The target was a calcium/calmodulin-dependent protein kinase II association-domain domain-containing protein.

Target sequence: MKIVLLGVAVWLGTVTGSLAQSDQEAIKQVLRDETEGFFKRDKARWAGAWAHKPYVHFAANLYGGDFMLIKGWNNLEKQFANQFKSSKLTDKVTVQNANYTIHQNGSMAFVTYDQTLLDSHGKTTSKESRVLEKLDGRWKIINVVALTNLKDFGLAQQAK

Starting antibody Fv, with heavy (HC) and light (LC) chains each numbered sequentially: VH: EVQLQQSGVELVRAGSSVKMSCKASGYTFIFSQFNWVKQRPGQGLEWIGYNNYVTGSAAYNEKFKGKTTLTVDKSSSTAYMQLRSLTSEDSAVYFCARLDYDGSPFFKTYWGQGTTLTVSS VL: DIQMTQIPSSLSASLGDRVSISCRASQDIYNHLNWYQQKPDGTIKLLIYFAKFLSSGVPSRFSGSGSGTDYSLTISNLEQEDIATYFCQQLLSRPYTFGGGTKLEIK

In silico complex, binder last:
Amino acid sequence: MKIVLLGVAVWLGTVTGSLAQSDQEAIKQVLRDETEGFFKRDKARWAGAWAHKPYVHFAANLYGGDFMLIKGWNNLEKQFANQFKSSKLTDKVTVQNANYTIHQNGSMAFVTYDQTLLDSHGKTTSKESRVLEKLDGRWKIINVVALTNLKDFGLAQQAK
Amino acid sequence: EVQLQQSGVELVRAGSSVKMSCKASGYTFIFSQFNWVKQRPGQGLEWIGYNNYVTGSAAYNEKFKGKTTLTVDKSSSTAYMQLRSLTSEDSAVYFCARLDYDGSPFFKTYWGQGTTLTVSS
Amino acid sequence: DIQMTQIPSSLSASLGDRVSISCRASQDIYNHLNWYQQKPDGTIKLLIYFAKFLSSGVPSRFSGSGSGTDYSLTISNLEQEDIATYFCQQLLSRPYTFGGGTKLEIK
């Protein structure tokens, strides 16, 4: 099969590069789907980004200096259930991911990136670490570490 | 809308214990803290501590550590505060206040109506 | 511990006045500050969160301002229902300390 994309032909080197680039774009989209689904309260989109496996892992810093750790899809879905019960969105959140580093090895990918969340209150930044696994031809999240810069909220006041 | 309903007035003897409750209606964000606040008659507000909703873990003001035990029952969205070894210094109104992150760590707070505790000798 | 100094401790003003209440933190709190109103019957509600954002259902005559260590609550066009005690609270670092309160009375 030959794919012509703005003068790009599919060769051994280009095919490898095009497939690697396609995987990277698919990975980035899964990462956006997880975060955008969460904030838009779109459970299907959020859940579709995750592997539904007992070995998934979510970790985040909490306000007040505590940490949250959730192991397993069933626990993660249960703990997050209330996020998706809102009948109305009261604020729009724009998700901006940047500065990706993607290390792919076969069906596994380790990704770090910067995340900015923008809403009517200003911006919130975090350092994100994600692990994904390719399952049945689709990339799925298996690990999240989200480290939010809690002092950014002083800077967010300047946006209004 | 989130509403916090606290348990009723308590009149108890010195030396005993009391456990009061704070029930949330509506939904609870995964990033919620159930805070407790003391107000003695004619006095200001004093922060006691909180439970993290998702973990159930508690954090205490050192001043109240040893005096209080804070717990949460996620299935009923109810926070509890137990006060022990009661003295007249514990006579106060006790408020619960739920601190929510509304998609960002901006601290919307919902207050209960308060529980009046009177400790008699 | 972060100390919160609130002034004045009491305030007497006329209907229609503009009043301001000051809250000073012992260190930078990065706008992690809420303002509360306690009515004479003892009920408490949130007025302002994150130093400047108006809570749902709060009249626009209430406003919050400030940064760093210095924060203010302003009530413009004072109304009878504004008779209350007002508290600030910092939420940056445990223990989450309150200001001493400002009792507002109408002349």

All structures and effects on binding described here were computed, not measured.

The first step swapped HC asparagine 52 to lysine and HC valine 54 to leucine. The asparagine had hydrogen-bonded to target Asp66, and the valine had rested against target Met68 and Gln79. The variant was a poorer predicted binder and was dropped. It could not be placed reliably on the target, leaving the cause unclear.

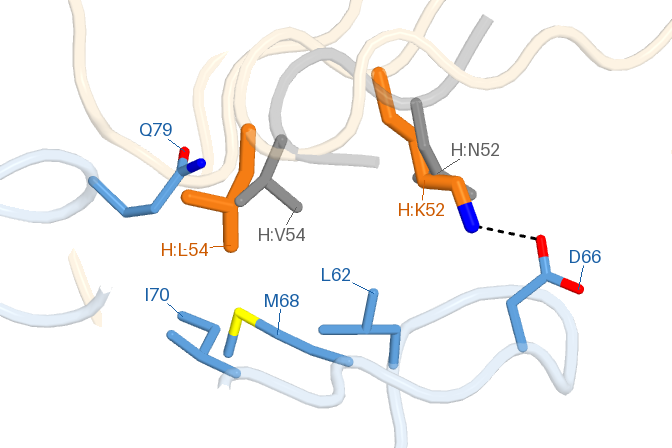
HC asparagine 52 to lysine and valine 54 to leucine, with old side chains gray, new ones orange, and target residues, including Asp66 and Met68, blue. The close-ups each come from a single predicted structure, whose polar contacts are dashed; only those that persist from model to model count as bonds in the text.

Step two changed HC isoleucine 30 to lysine and LC phenylalanine 50 to tyrosine, replacing residues that contacted target Phe80 and Phe153, respectively. This pair was predicted to be very harmful. No dependable structure emerged; a charge beside an aromatic ring may have been costly, but neither swap was tested alone.

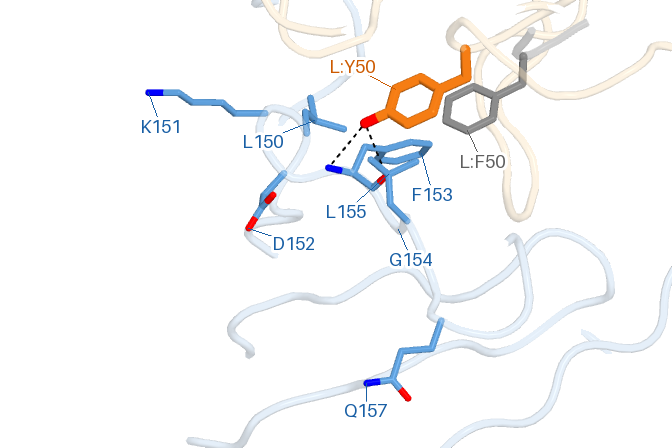
LC phenylalanine 50 to tyrosine, with target Asp152 and Phe153.

Next came HC valine 54 to alanine, beside target Met68 and Gln79. The swap was predicted to be harmless, and the starting design remained the incumbent. Alanine still reached Met68, while HC Phe31 gained target Phe80, suggesting that valine's extra bulk was dispensable.

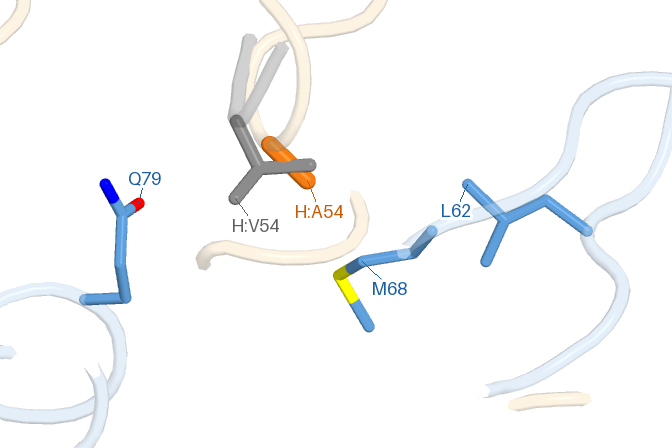
HC valine 54 to alanine, with target Met68 and Gln79.

Step four combined HC aspartate 102 to glutamate with LC phenylalanine 53 to methionine. The aspartate had no stable partner, whereas the phenylalanine lay against target His121. Predicted binding was essentially unchanged, and neither swap was kept. Glutamate remained unengaged and methionine only grazed His121, a loss perhaps offset by new HC Tyr27 contacts with target Arg41 and Gln83.

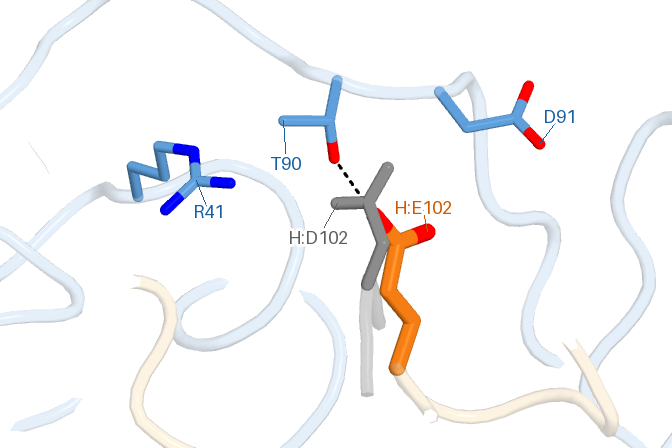
HC aspartate 102 to glutamate, with target Arg41 and Thr90.

Swapping HC phenylalanine 106 to glycine removed a ring that touched target His121 and Phe153. The result, a poorer predicted binder, was discarded. Its placement was uncertain, but lost packing or a more flexible loop could have been responsible.

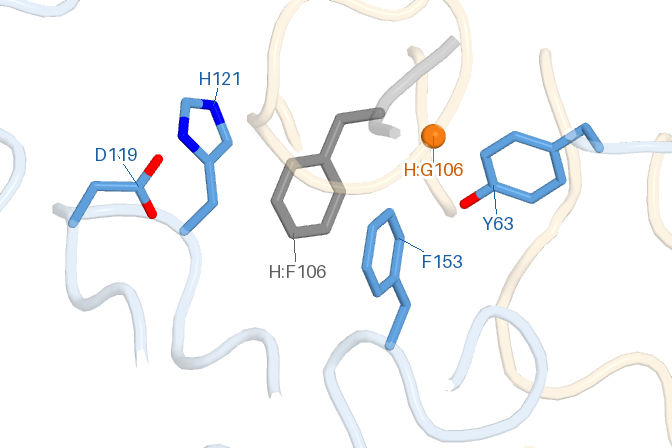
HC phenylalanine 106 to glycine, with target His121 and Phe153.

Step six changed LC leucine 92 to isoleucine, at a position that brushed target Tyr63. This was predicted to be harmless but was not adopted. Isoleucine skimmed target Leu150 instead, so both side chains probably contributed little.

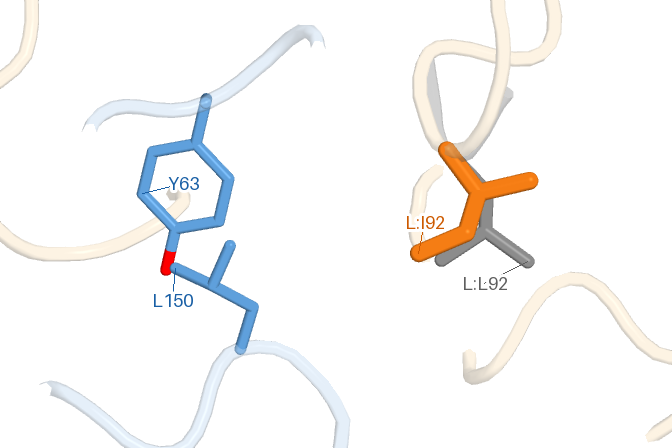
LC leucine 92 to isoleucine, with target Tyr63 and Leu150.

HC phenylalanine 29 to histidine was then paired with LC arginine 94 to histidine. The phenylalanine had grazed target Arg41 and Gln83; the arginine had formed a salt bridge with target Asp66 and a hydrogen bond to the target Gly64 backbone. The pair was predicted to be harmful and was rejected. No reliable model resulted, although the shorter, mostly neutral histidine seemed unlikely to reproduce arginine's bonds.

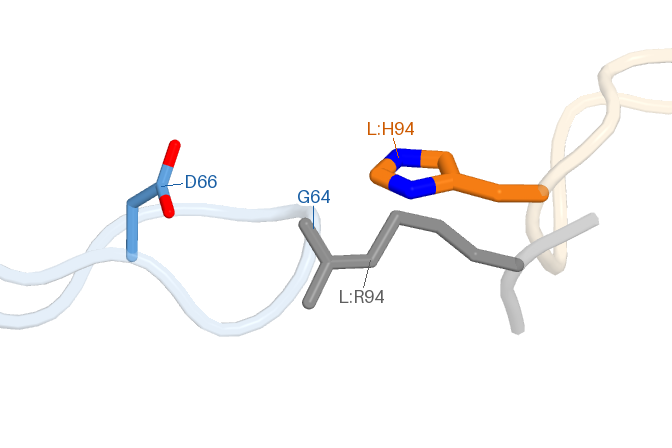
LC arginine 94 to histidine, with target Gly64 and Asp66.

Step eight swapped HC asparagine 52 to alanine and LC arginine 94 to lysine, both at positions bonded to target Asp66. The variant was neither a better nor a poorer predicted binder, so the incumbent stood. Alanine scarcely reached Asp66, and lysine lost the salt bridge but kept the bond to target Gly64. Those bonds to Asp66 therefore appeared nonessential.

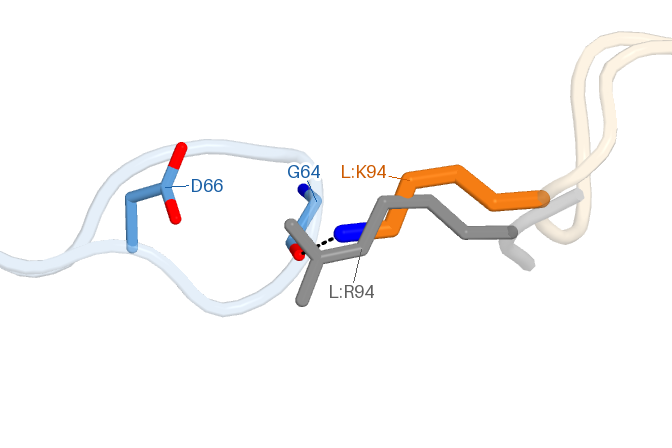
LC arginine 94 to lysine, with target Gly64 and Asp66.

Step nine changed HC asparagine 52 to valine and HC tyrosine 101 to leucine. The asparagine had bonded to target Asp66, and the tyrosine had packed against target Tyr63 while bonding to its backbone. The swaps were predicted to be harmless and were not retained. Both new residues packed against the same partners without hydrogen bonds; a new bond from HC Asp102 to target Thr90 may have compensated.

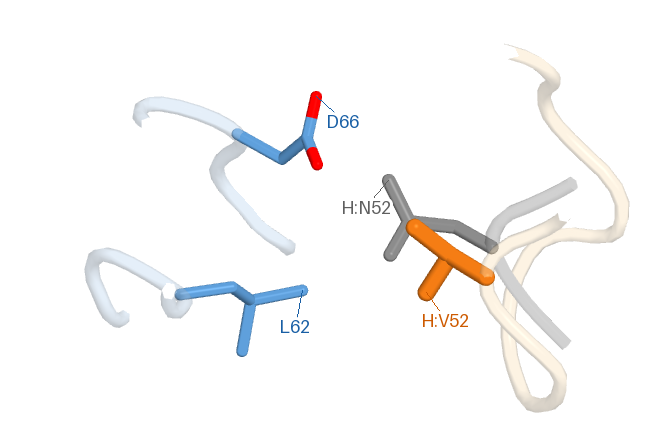
HC asparagine 52 to valine, with target Leu62 and Asp66.

Step ten swapped HC glycine 103 to arginine, where the glycine had lightly touched target Phe39. This gave a better predicted binder, which became the incumbent. Arginine made glancing contacts with target Phe58, Gln115, Thr124, Ala146 and Thr148, and HC Tyr27 gained target Asn82. Greater reach may have helped, but such faint contacts did not fully explain the gain.

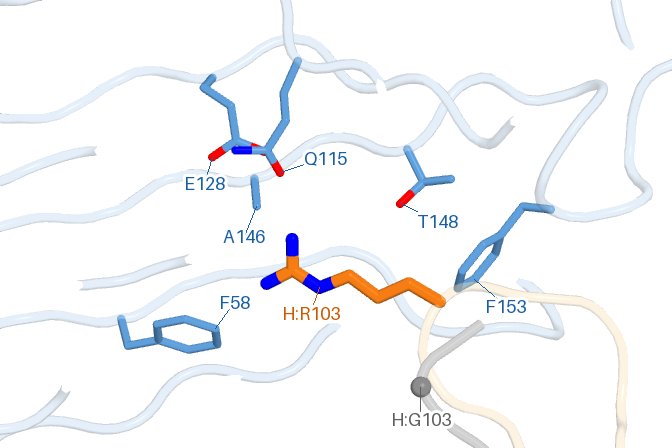
HC glycine 103 to arginine, with target Phe58, Gln115 and Thr148, and the old binder superimposed on the new pose.

LC phenylalanine 50 to aspartate came next, together with LC tyrosine 96 to tryptophan. The phenylalanine now lacked a steady partner, and the tyrosine only brushed target Tyr63 and Gly64. The pair was predicted to be helpful and was carried forward. Aspartate stayed unengaged, whereas tryptophan packed against both target residues. HC Asn52, Thr55 and Tyr101 also gained target Leu62, Met68 and Phe153, respectively. The larger ring plausibly filled a gap, though its effect was not isolated.

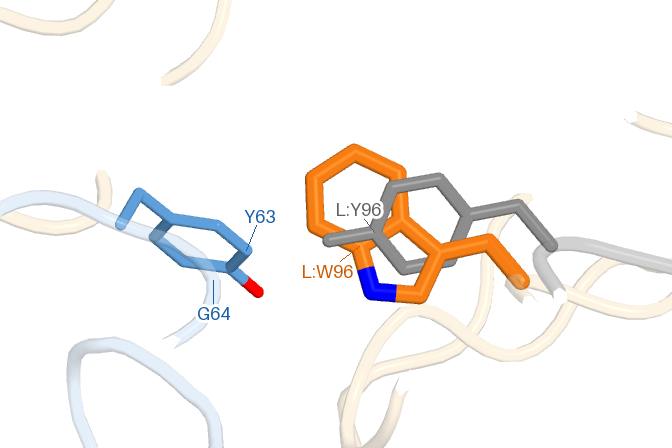
LC tyrosine 96 to tryptophan, with target Tyr63 and Gly64.

Step twelve changed HC phenylalanine 29 to tyrosine and HC glutamine 33 to leucine. The phenylalanine had contacted target Gln83, Ser86 and Leu89, and the glutamine had hydrogen-bonded to the target Tyr63 backbone. A far poorer predicted binder resulted and was set aside. The antibody shifted, tyrosine retained only Gln83, and leucine hardly reached target Tyr63 or Asp66. Losing the glutamine's amide may have removed an anchor.

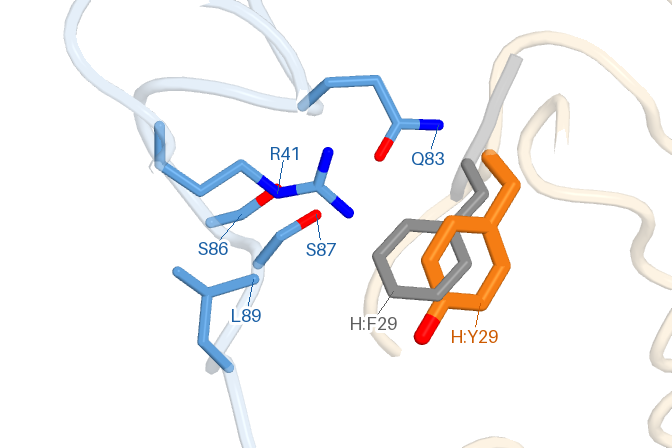
HC phenylalanine 29 to tyrosine, with target Gln83, Ser86 and Leu89.

Step thirteen combined HC phenylalanine 31 to isoleucine with HC glutamine 33 to phenylalanine. The original ring had nestled against target Phe38, Leu62 and Met68, while the glutamine held the target Tyr63 backbone. The swaps were predicted to be strongly harmful and were dropped. In an altered pose, isoleucine met target Met68 and Phe80, and the new phenylalanine met target Leu62 and Asp66. This packing apparently could not replace the original fit and hydrogen bond.

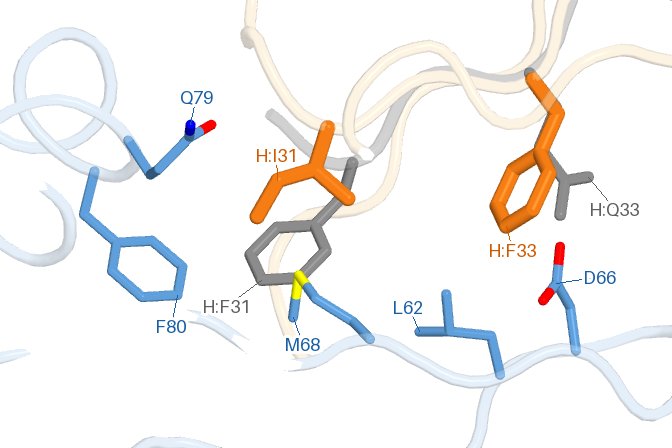
HC phenylalanine 31 to isoleucine and glutamine 33 to phenylalanine, with target Leu62, Asp66 and Met68, and the old binder superimposed on the new pose.

HC threonine 28 to glutamate was then tried with HC tyrosine 101 to isoleucine. The threonine had grazed target Asn82; the tyrosine had engaged target Tyr63 and Phe153. The variant was a poorer predicted binder, and the incumbent stayed. Glutamate packed against Asn82, isoleucine kept only the Tyr63 packing, and the antibody moved, breaking LC contacts with target Lys151, Asp152 and Leu155. Since leucine had been tolerated at HC 101, the missing hydroxyl seemed an incomplete explanation.

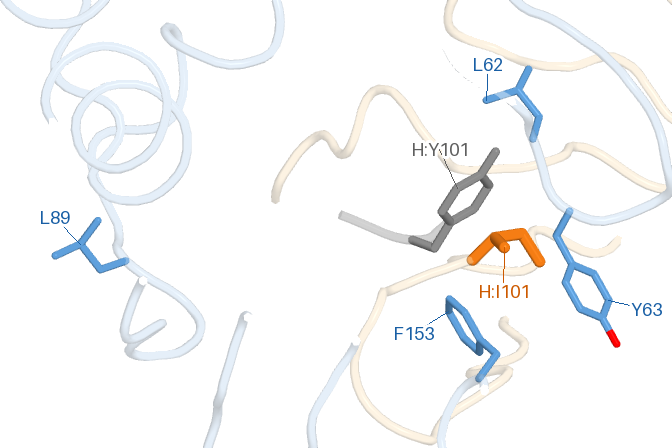
HC tyrosine 101 to isoleucine, with target Tyr63 and Phe153.

Step fifteen swapped HC threonine 28 to isoleucine and HC phenylalanine 106 to isoleucine. The threonine had skimmed target Asn82, and the ring by then lay against target Leu89, Thr90 and His121. Predicted to be helpful, both swaps joined the incumbent. The HC Ile28 backbone hydrogen-bonded to Asn82, HC Ile106 packed against target Tyr63, and HC Ser104 gained bonds to target Thr124 and Asp152. A compact side chain at HC 106 may have let the loop settle, but neither swap could be credited alone.

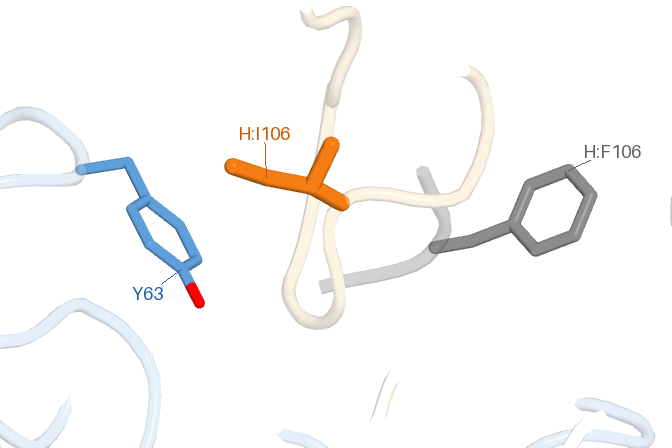
HC phenylalanine 106 to isoleucine, with target Tyr63, and the old binder superimposed on the new pose.

Step sixteen changed LC leucine 91 to alanine and LC serine 93 to phenylalanine. The leucine had lightly touched target Tyr63, and the serine target Leu155, Ala156 and Gln158. The combination was predicted to be harmful and was rejected. Alanine remained marginal, while phenylalanine packed against target Leu155, Gln157 and Gln158. However, HC Arg103 lost a salt bridge with target Asp119 and HC Ser104 lost its hydrogen bonds, which possibly outweighed the new contacts.

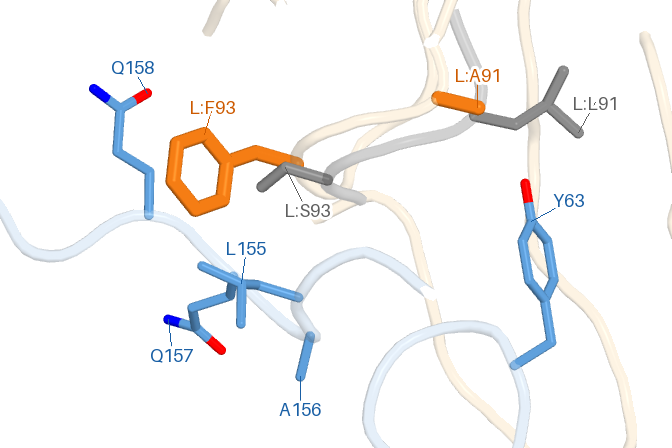
LC leucine 91 to alanine and serine 93 to phenylalanine, with target Tyr63, Leu155 and Gln158.

Swapping HC isoleucine 106 to tyrosine replaced a side chain resting on target Tyr63. It produced a poorer predicted binder. Tyrosine contacted target Thr90 instead, the pose shifted, and the bonds from HC Arg103 to target Asp119 and HC Ser104 to target Thr124 disappeared. The bulkier ring probably disturbed the loop.

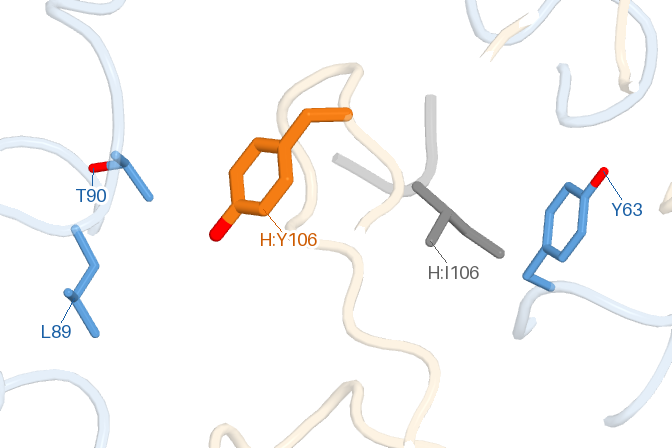
HC isoleucine 106 to tyrosine, with target Tyr63 and Thr90.

The best design, from step fifteen, was a far better predicted binder than the start and had a confidently modelled interface. It carried HC Ile28, Arg103 and Ile106, and LC Asp50 and Trp96.

Final sequence: VH: EVQLQQSGVELVRAGSSVKMSCKASGYIFIFSQFNWVKQRPGQGLEWIGYNNYVTGSAAYNEKFKGKTTLTVDKSSSTAYMQLRSLTSEDSAVYFCARLDYDRSPIFKTYWGQGTTLTVSS VL: DIQMTQIPSSLSASLGDRVSISCRASQDIYNHLNWYQQKPDGTIKLLIYDAKFLSSGVPSRFSGSGSGTDYSLTISNLEQEDIATYFCQQLLSRPWTFGGGTKLEIK

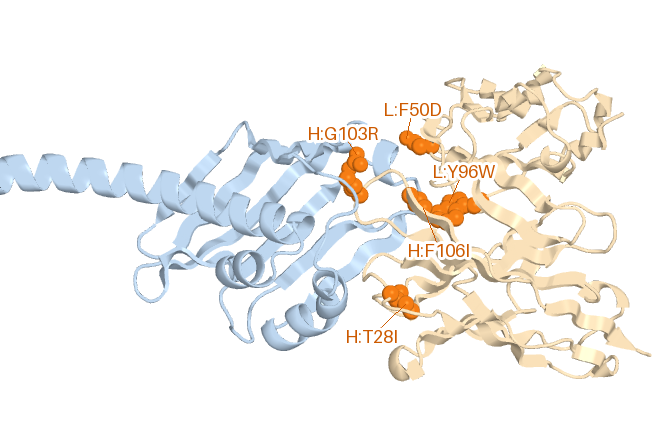
The final complex, with the target pale blue, the binder pale orange, and changed side chains as orange spheres.

Overall, the predictions favored surrounding target Tyr63 with rings at HC 101, LC 32 and LC 96 and a compact hydrophobic residue at HC 106, while HC Gln33 hydrogen-bonded to its backbone. They also favored nonpolar HC Ile30 and Phe31 against target Phe80, Phe38 and Leu62, and a long cation at HC 103 beside the small, polar HC Ser104, together reaching target Asp119, Thr124 and Asp152. Arginine or lysine served at LC 94, and modest side chains sufficed at HC 52 and 54. The clearest residues to avoid were glycine and tyrosine at HC 106. Paired swaps argued more tentatively against hydrophobic residues at HC 33, lysine at HC 30 or 52, and histidine at LC 94.